Designing a nanobody against a HicA family toxin

A tryptophan, with its broad aromatic ring, sits on a strand of our target, a HicA family addiction module toxin from the Parcubacteria group. The site around it takes in neighbouring strands, loops and a stretch of helix.

The target sequence: MPKLPIINSRQMVGVLKKFGFVELRHKSSSHLMLKHPDGRWTIVPIHGGRDIPKGTLKSILKATDISLEDLIKNL

The starting nanobody: QVQLQESGGGLVQAGGSLRLSCAASGTLSNIVSVGWYRQAPGKERELVAGIMRVGLIWYADSVKSRFTISRDNAKNTVYLQMNSLKPEDTAVYYCAAYEGSRRRPSYWGQGTQVTVSS

Predicted complex (target, then binder):
């Protein structure tokens, strides 16, 4: 089983976009909504380039149905 | 299996407040997020607020600063506090709980009517 990578929000958003998620435009916020046309969505925290906490990363992957392997392959 | 029941809707004058509740029962260990949606007559259902298990929260611009989503884990209940209500907020409000799988993407409540009179 591959280990959970250490990534920041920019990397996470990049992967989500590769898997068809679209950033919902709204006024400036510390949390981004990304939504897929099939109804899946997640919230990604924006904290000035800091790494995403492991628990938050696991929750994002579960909410979006993206495997850890697919995440790593698309970084 | 997850069952959701919304409550707290009703008729209110513009400028008023309502608190919606979404009570969840069943096997909840796999639920990663809860969203509040609304659907006005003749319109598509829209997501107005979301909360993830890890505590991340999002609001649509149309309700930001007026609506507050929160949860009580001891009661397995997610709330939507709706303040400064406008006639445009009139809709059936639904909660949905997500397991994050396309094959089993969500569980939905029956909905609760919110009507805001001018």
């Amino acid at each position: 089983m591959p280990k959970l990578p250490i990534i920041n929000s920019r990397q996470m958003v990049g992967v989500l976009k590769k898997f068809g998620f679209v950033e919902l435009r709204h006024k400036s916020s510390s949390h981004l909504m990304l939504k897929h046309p099939d109804g899946r969505w997640t919230i990604v925290p924006i904290h000035g380039g800091r790494d995403i906490p492991k628990g938050t990363l696991k929750s994002i992957l579960k909410a979006t149905d993206i495997s850890l392997e697919d995440l790593i392959k698309n970084l | 299996q997850v069952q959701l029941q919304e409550s707290g809707g009703g008729l209110v004058q513009a400028g008023g407040s309502l608190r919606l509740s979404c009570a969840a029962s069943g096997t909840l260990s796999n639920i990663v997020s809860v969203g509040w949606y609304r659907q006005a007559p003749g319109k598509e259902r829209e997501l107005v607020a979301g909360i993830m298990r890890v505590g991340l929260i999002w609001y649509a611009d149309s309700v930001k600063s007026r609506f507050t989503i929160s949860r009580d884990n001891a009661k397995n209940t997610v709330y939507l506090q709706m303040n400064s209500l406008k006639p445009e907020d009139t809709a059936v409000y639904y909660c949905a709980a997500y397991e994050g799988s396309r094959r089993r993407p969500s569980y939905w409540g029956q909905g609760t009517q919110v009507t805001v009179s001018s």

Every structure and verdict here reflects how a computer model sees the interface, and none comes from the lab. Each step makes substitutions in the reference, the best nanobody so far. Residues are numbered sequentially along each chain, not by an antibody scheme.

1. Problem: Should p.Ile57Thr with p.Arg102Gly be considered a gain-of-binding variant? Solution: No, predicted binding is neutral, and the reference stays. In CDR2, position 57 hydrogen-bonds to target His31 through its backbone, which threonine does too. In CDR3, glycine gives up the salt bridge to target Asp65, suggesting that this bridge is dispensable, unless the threonine compensates.

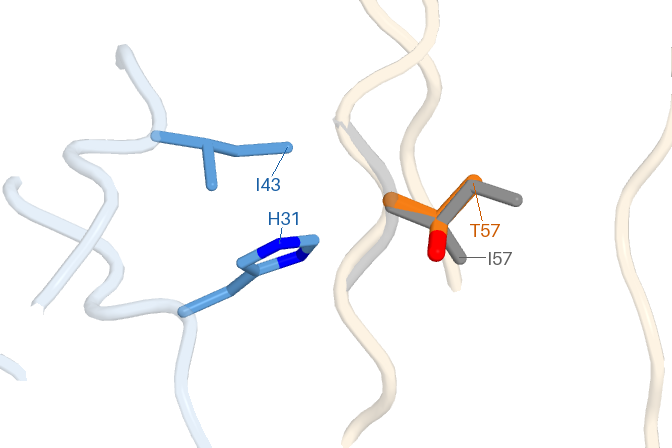
Binder p.Ile57Thr beside target His31 and Ile43, with the old side chain gray, the new one orange and target residues blue. In every panel, a dashed line is a polar contact in that particular model; only those that persist from model to model count as bonds in the text.

2. Problem: If p.Met52Arg and p.Gly100Arg were made, would the nanobody lose grip? Solution: Yes, its predicted grip loosens sharply, so both are dropped. CDR2's Met52 nestles against target Thr42, Ile43, Ser59 and Ile60, while CDR3's Gly100 skims target Lys62, Ala63 and Asp65. The variant cannot be placed reliably. A charge in methionine's largely nonpolar niche is a plausible cause, though either arginine could be responsible.

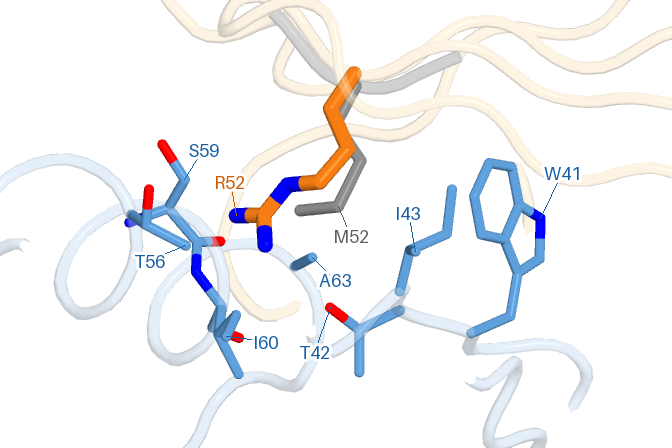
Binder p.Met52Arg, laid onto the earlier pose, near target Thr42, Ile43, Ser59 and Ile60.

3. Problem: Does p.Met52Phe with p.Arg102Tyr bind more tightly or more loosely than the reference? Solution: Far more loosely, the model predicts, and neither is kept. No dependable binding arrangement emerges. Phenylalanine is nonpolar, but its rigid ring may not fit where flexible methionine does. Tyrosine also removes the charge that pairs with target Asp65, so the cause remains uncertain.

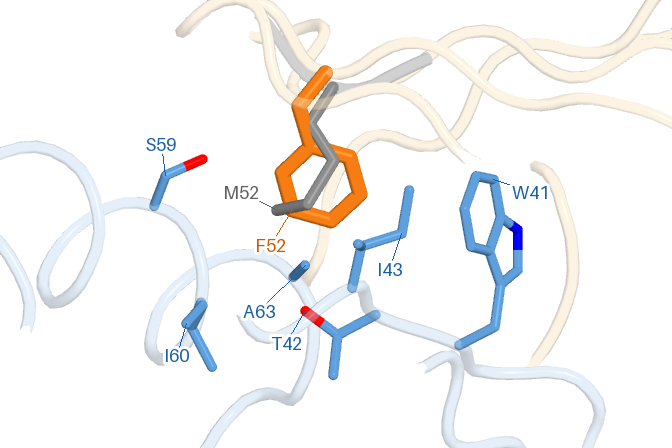
Binder p.Met52Phe with target Thr42, Ile43, Ser59 and Ile60.

4. Problem: What happens to binding with p.Asn30Asp? Solution: It likely stays put, and so does the reference. This CDR1 residue trades a hydrogen bond to target Lys62 for a salt bridge, while binder Leu47 loses contact with target Met33. The charge pair may earn little because water competes for both partners.

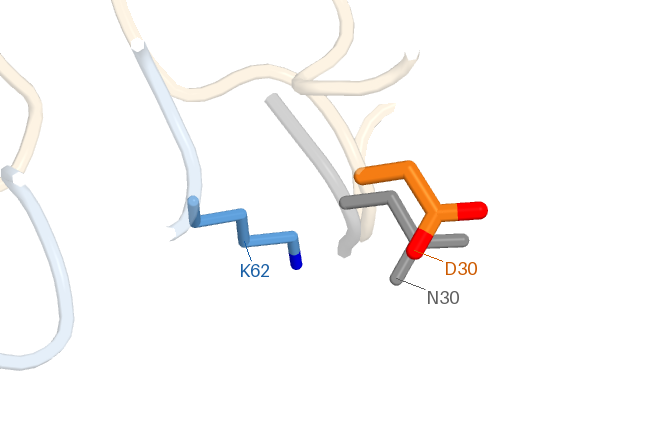
Binder p.Asn30Asp beside target Lys62.

5. Problem: Is p.Arg53Ser with p.Arg104Ser a gain-of-binding variant? Solution: Yes, it gains predicted binding and becomes the reference. Neither arginine holds a lasting contact. CDR2's new Ser53 brushes target Ser59, and CDR3's Ser104 brushes target Asp38 and Gly39. Shedding bulk and positive charge may suit a target rich in lysine and arginine, though the two effects cannot be separated.

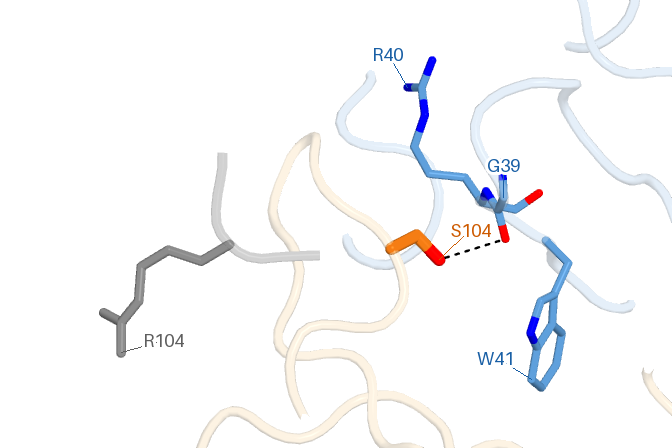
Binder p.Arg104Ser near target Gly39, Arg40 and Trp41, with the old binder laid onto the new pose.

6. Problem: Would p.Ser33Thr with p.Ile57Thr loosen the grip? Solution: No, the modelled grip tightens, and both are carried forward. CDR1's position 33 still rests on target Trp41, now with an extra methyl, and position 57 keeps its backbone bond to target His31. Binder framework residues Asp61 and Lys64 gain hydrogen bonds to the backbone of target Lys27 and Ser28 respectively, while binder Tyr98 loses its bond to the backbone of target Ala63. This hints at a small reseating, attributable to neither threonine alone.

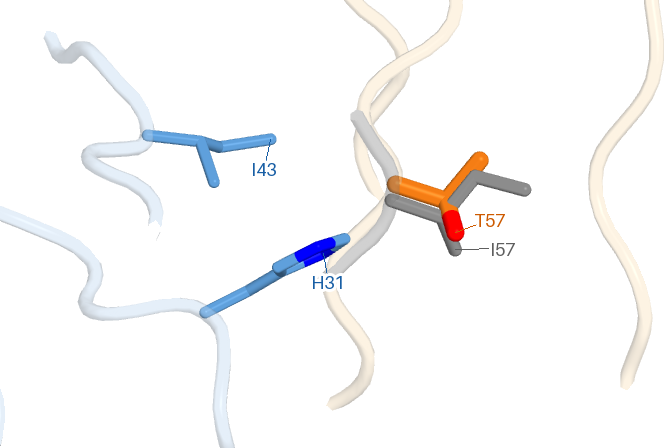
Binder p.Ile57Thr with target His31 and Ile43.

7. Problem: Does p.Tyr98Ser bind more tightly or more loosely? Solution: More tightly, by prediction, making it the new reference. The CDR3 tyrosine leans on target Arg40 and Ala63, whereas serine makes no consistent contact. Binder Ser104 now settles against target Arg40, and binder Arg102 stops resting on target Asp65. Removing the ring may let the loop sit more comfortably: a residue can touch the target without helping.

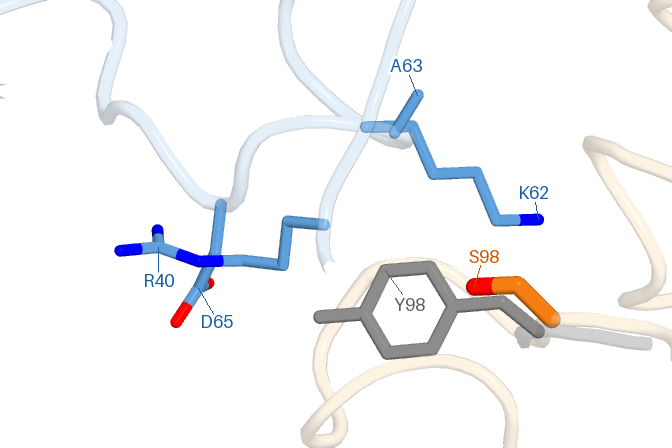
Binder p.Tyr98Ser near target Arg40, Lys62, Ala63 and Asp65.

8. Problem: What does p.Asn30Tyr do to binding? Solution: The model expects no real change, so asparagine stays. Position 30 now bonds to target Lys62 through its backbone, which tyrosine preserves. Binder Arg102 gains contact and a backbone hydrogen bond with target Asp65, while binder Ser104 leaves target Arg40, apparently an even trade.

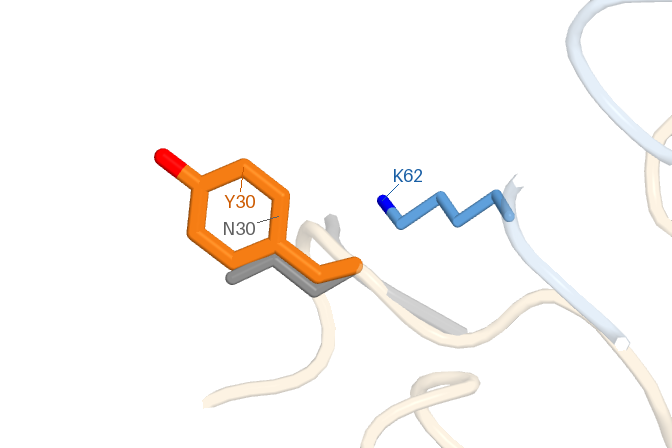
Binder p.Asn30Tyr beside target Lys62.

9. Problem: Should p.Gly50Phe with p.Ser104Thr count as gain-of-binding? Solution: No, it suffers a large predicted loss and is discarded. CDR2's Gly50 lies just within reach of target Trp41 and Ile43, and Ser104 meets target Arg40. The variant finds no convincing way to dock. A ring in place of glycine's hydrogen probably crowds the interface, although the threonine is not tested separately.

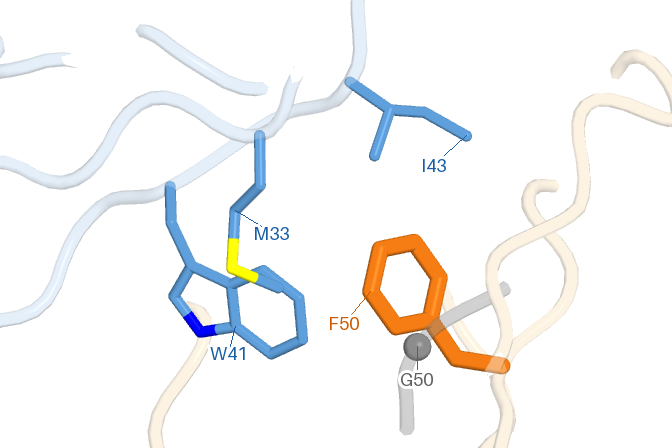
Binder p.Gly50Phe with target Met33, Trp41 and Ile43.

10. Problem: Would the p.Ser104Ala variant lose grip? Solution: No, its computed grip stays the same, and the reference stands. Alanine lies against target Arg40 just as serine does, so the hydroxyl seems unnecessary.

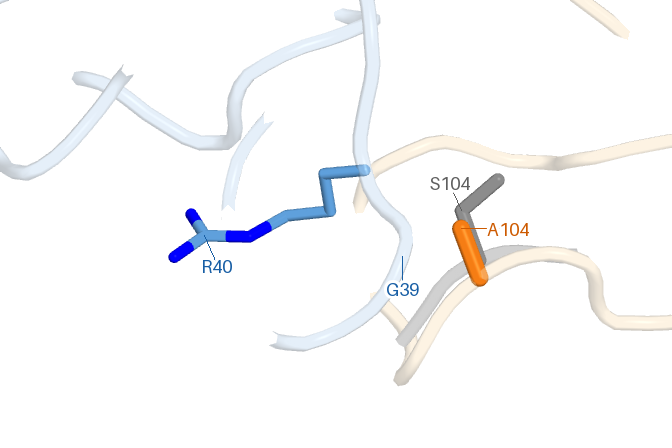
Binder p.Ser104Ala beside target Gly39 and Arg40.

11. Problem: Is p.Ser29Gly a tighter or a looser binder? Solution: Neither; it is predicted to bind about as well, and serine stays. Both residues merely graze target Lys62 from CDR1, leaving little to lose.

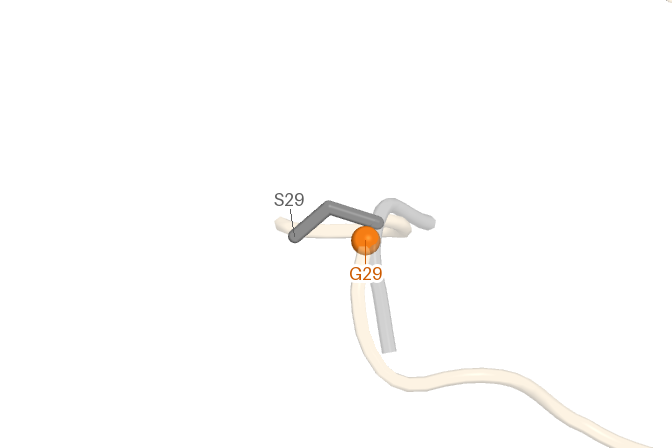
Binder p.Ser29Gly, with no target residue close enough to draw.

12. Problem: What happens to binding with p.Glu99Asp and p.Ser104Arg? Solution: It likely holds steady, and neither is adopted. Either acid at CDR3's position 99 only skims target Lys62. Arg104 trades serine's contact with target Arg40 for a light touch along Asp38 to Arg40. Binder Arg103 moves against target Arg40 and forms a backbone-to-backbone hydrogen bond, a benefit that their like charges may cancel.

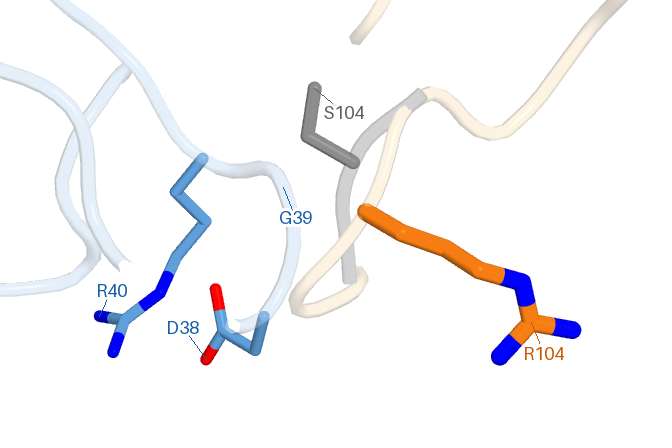
Binder p.Ser104Arg near target Asp38, Gly39 and Arg40.

13. Problem: Does p.Gly50Ala with p.Leu56Phe gain binding? Solution: No, predicted binding falls steeply, and both are rejected. Alanine presses on target Trp41, which glycine only approaches. CDR2's Phe56 keeps leucine's contacts with target His31, Ile43 and Pro45 and adds target Thr56. Yet binder Asn30 loses its backbone bond to target Lys62, so extra bulk at either position may push the nanobody out of register.

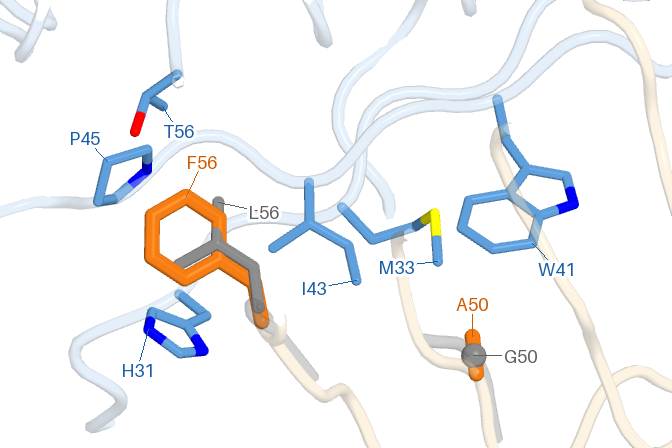
Binder p.Leu56Phe and p.Gly50Ala with target His31, Trp41, Ile43, Pro45 and Thr56.

14. Problem: With p.Val32Tyr and p.Thr33Tyr, would the grip weaken? Solution: Yes, greatly in the model, so the reference remains. In CDR1, Tyr32 keeps valine's contacts with target Lys62 and Ala63 but loses target Ser59. Tyr33 still meets target Trp41, bonds to its backbone and reaches target Ala63. Binder Lys64 gains a hydrogen bond to target Ser28, but binder Asn30 loses its bond to target Lys62, and binder Ser104 leaves target Arg40. Together the rings appear too big for this close fit.

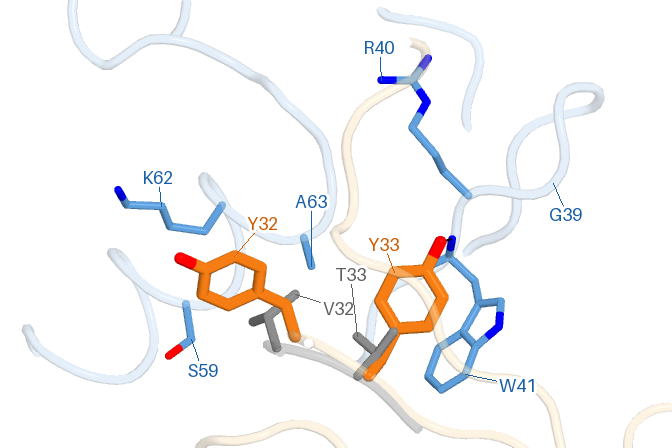
Binder p.Val32Tyr and p.Thr33Tyr with target Trp41, Ser59, Lys62 and Ala63.

15. Problem: Does p.Ser29Arg hold the target more tightly or more loosely? Solution: Neither; modelled binding is about equal, and it is not kept. Arginine, like serine and glycine, scarcely reaches target Lys62, which suggests this position mostly faces solvent.

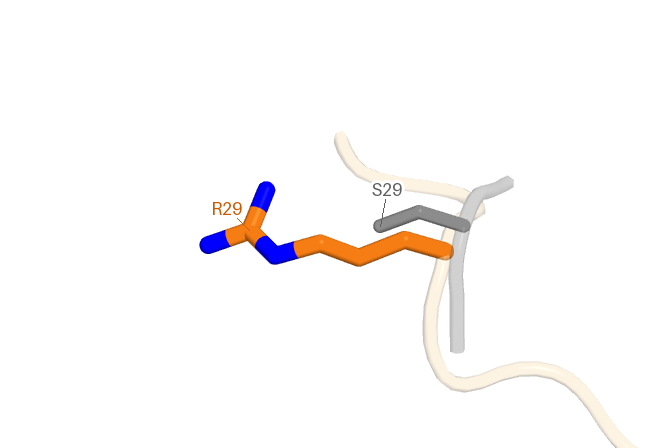
Binder p.Ser29Arg, with no target residue near enough to show.

16. Problem: How does binding respond to p.Thr33Leu with p.Val54Tyr? Solution: It likely goes down a long way, and both are set aside. Leucine still contacts target Trp41, and CDR2's Tyr54 adds target Gly55 to valine's contact with target Ser59. Binder Ser53 gains a hydrogen bond to that serine, but binder Asn30 loses its bond to target Lys62, and binder Trp58 parts from target Leu24. Again, larger side chains seem to disturb contacts elsewhere.

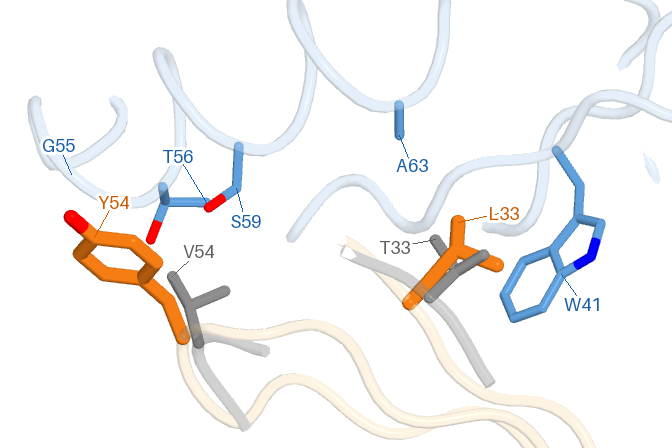
Binder p.Val54Tyr and p.Thr33Leu with target Trp41, Gly55 and Ser59.

17. Problem: Is p.Thr33Ser with p.Ser104Arg a gain-of-binding variant? Solution: No, computed binding is neutral, and the reference is unchanged. Serine keeps the contact with target Trp41. Arg104 lets go of target Arg40, while binder Arg102 gains a backbone bond to target Asp65. Both substitutions restore starting residues, so the gains in steps 5 and 6 may owe more to their partners, though neither partner is tested alone.

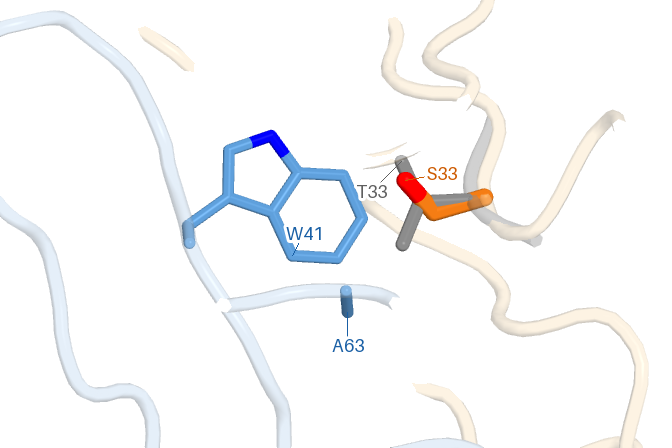
Binder p.Thr33Ser with target Trp41 and Ala63.

18. Problem: Would p.Val34Ile with p.Ser104Leu cost any grip? Solution: No, the expected grip is much the same, and neither is retained. CDR1's position 34 only brushes target Trp41 with either side chain. Leu104 abandons target Arg40 as binder Arg102 forms a backbone bond to target Asp65, so CDR3 seems to have interchangeable arrangements.

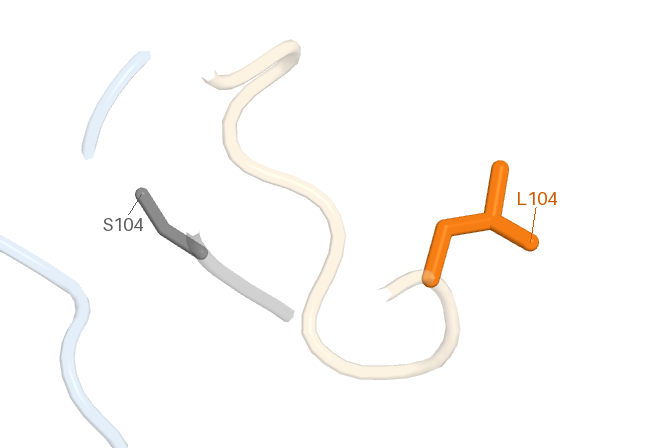
Binder p.Ser104Leu, with the old binder laid onto the new pose and no target residue close enough to draw.

19. Problem: Does p.Gly50Arg bind more tightly or more loosely than the reference? Solution: Much more loosely, according to the prediction, so glycine stays. The model cannot settle on a placement for the variant. The space beside target Trp41 and Ile43 probably has no room for a long, charged side chain, consistent with the losses in variants carrying phenylalanine or even alanine here.

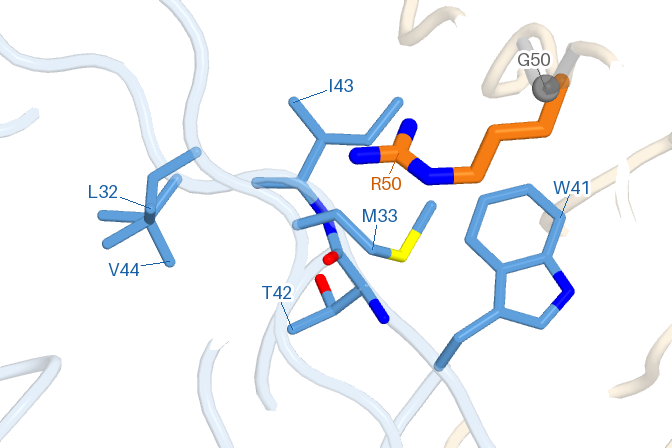
Binder p.Gly50Arg, laid onto the earlier pose, near target Met33, Trp41 and Ile43.

The best design comes from step 7 and carries p.Ser33Thr, p.Arg53Ser, p.Ile57Thr, p.Tyr98Ser and p.Arg104Ser. Its interface is modelled with confidence, and it is predicted to bind far better than the starting nanobody.

Its sequence: QVQLQESGGGLVQAGGSLRLSCAASGTLSNIVTVGWYRQAPGKERELVAGIMSVGLTWYADSVKSRFTISRDNAKNTVYLQMNSLKPEDTAVYYCAASEGSRRSPSYWGQGTQVTVSS

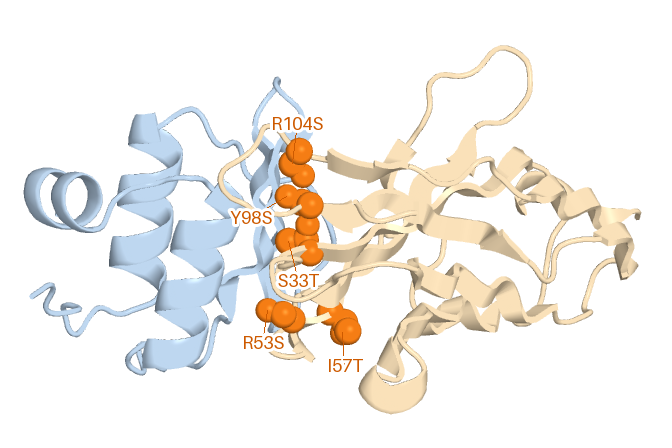
The final complex, with the target pale blue, the binder pale orange and side chains that differ from the start as orange spheres.

What does this target want? The predictions favor a close, largely nonpolar fit over its strands and helix. Target Trp41 is met by a small threonine or serine at binder position 33, by framework Leu47 and by a hydrogen bond from framework Tyr37. Binder Met52, Leu56 and Trp58 surround target Ile43, and compact valines at 32 and 54 lie against the helix. Hydrogen bonds secure the margins, from the backbones of binder Asn30 and Thr57 and from binder Asp61 and Lys64.

The predictions also favor glycine at binder position 50 and serine over tyrosine at 98, while 29, 30 and 104 tolerate varied side chains. They discourage replacing Met52 with a ring or a charge, and adding bulk at 32, 33, 54 or 56, although those warnings all come from paired substitutions. Above all, they favor leaving the snug centre uncrowded, even when a larger side chain offers new contacts.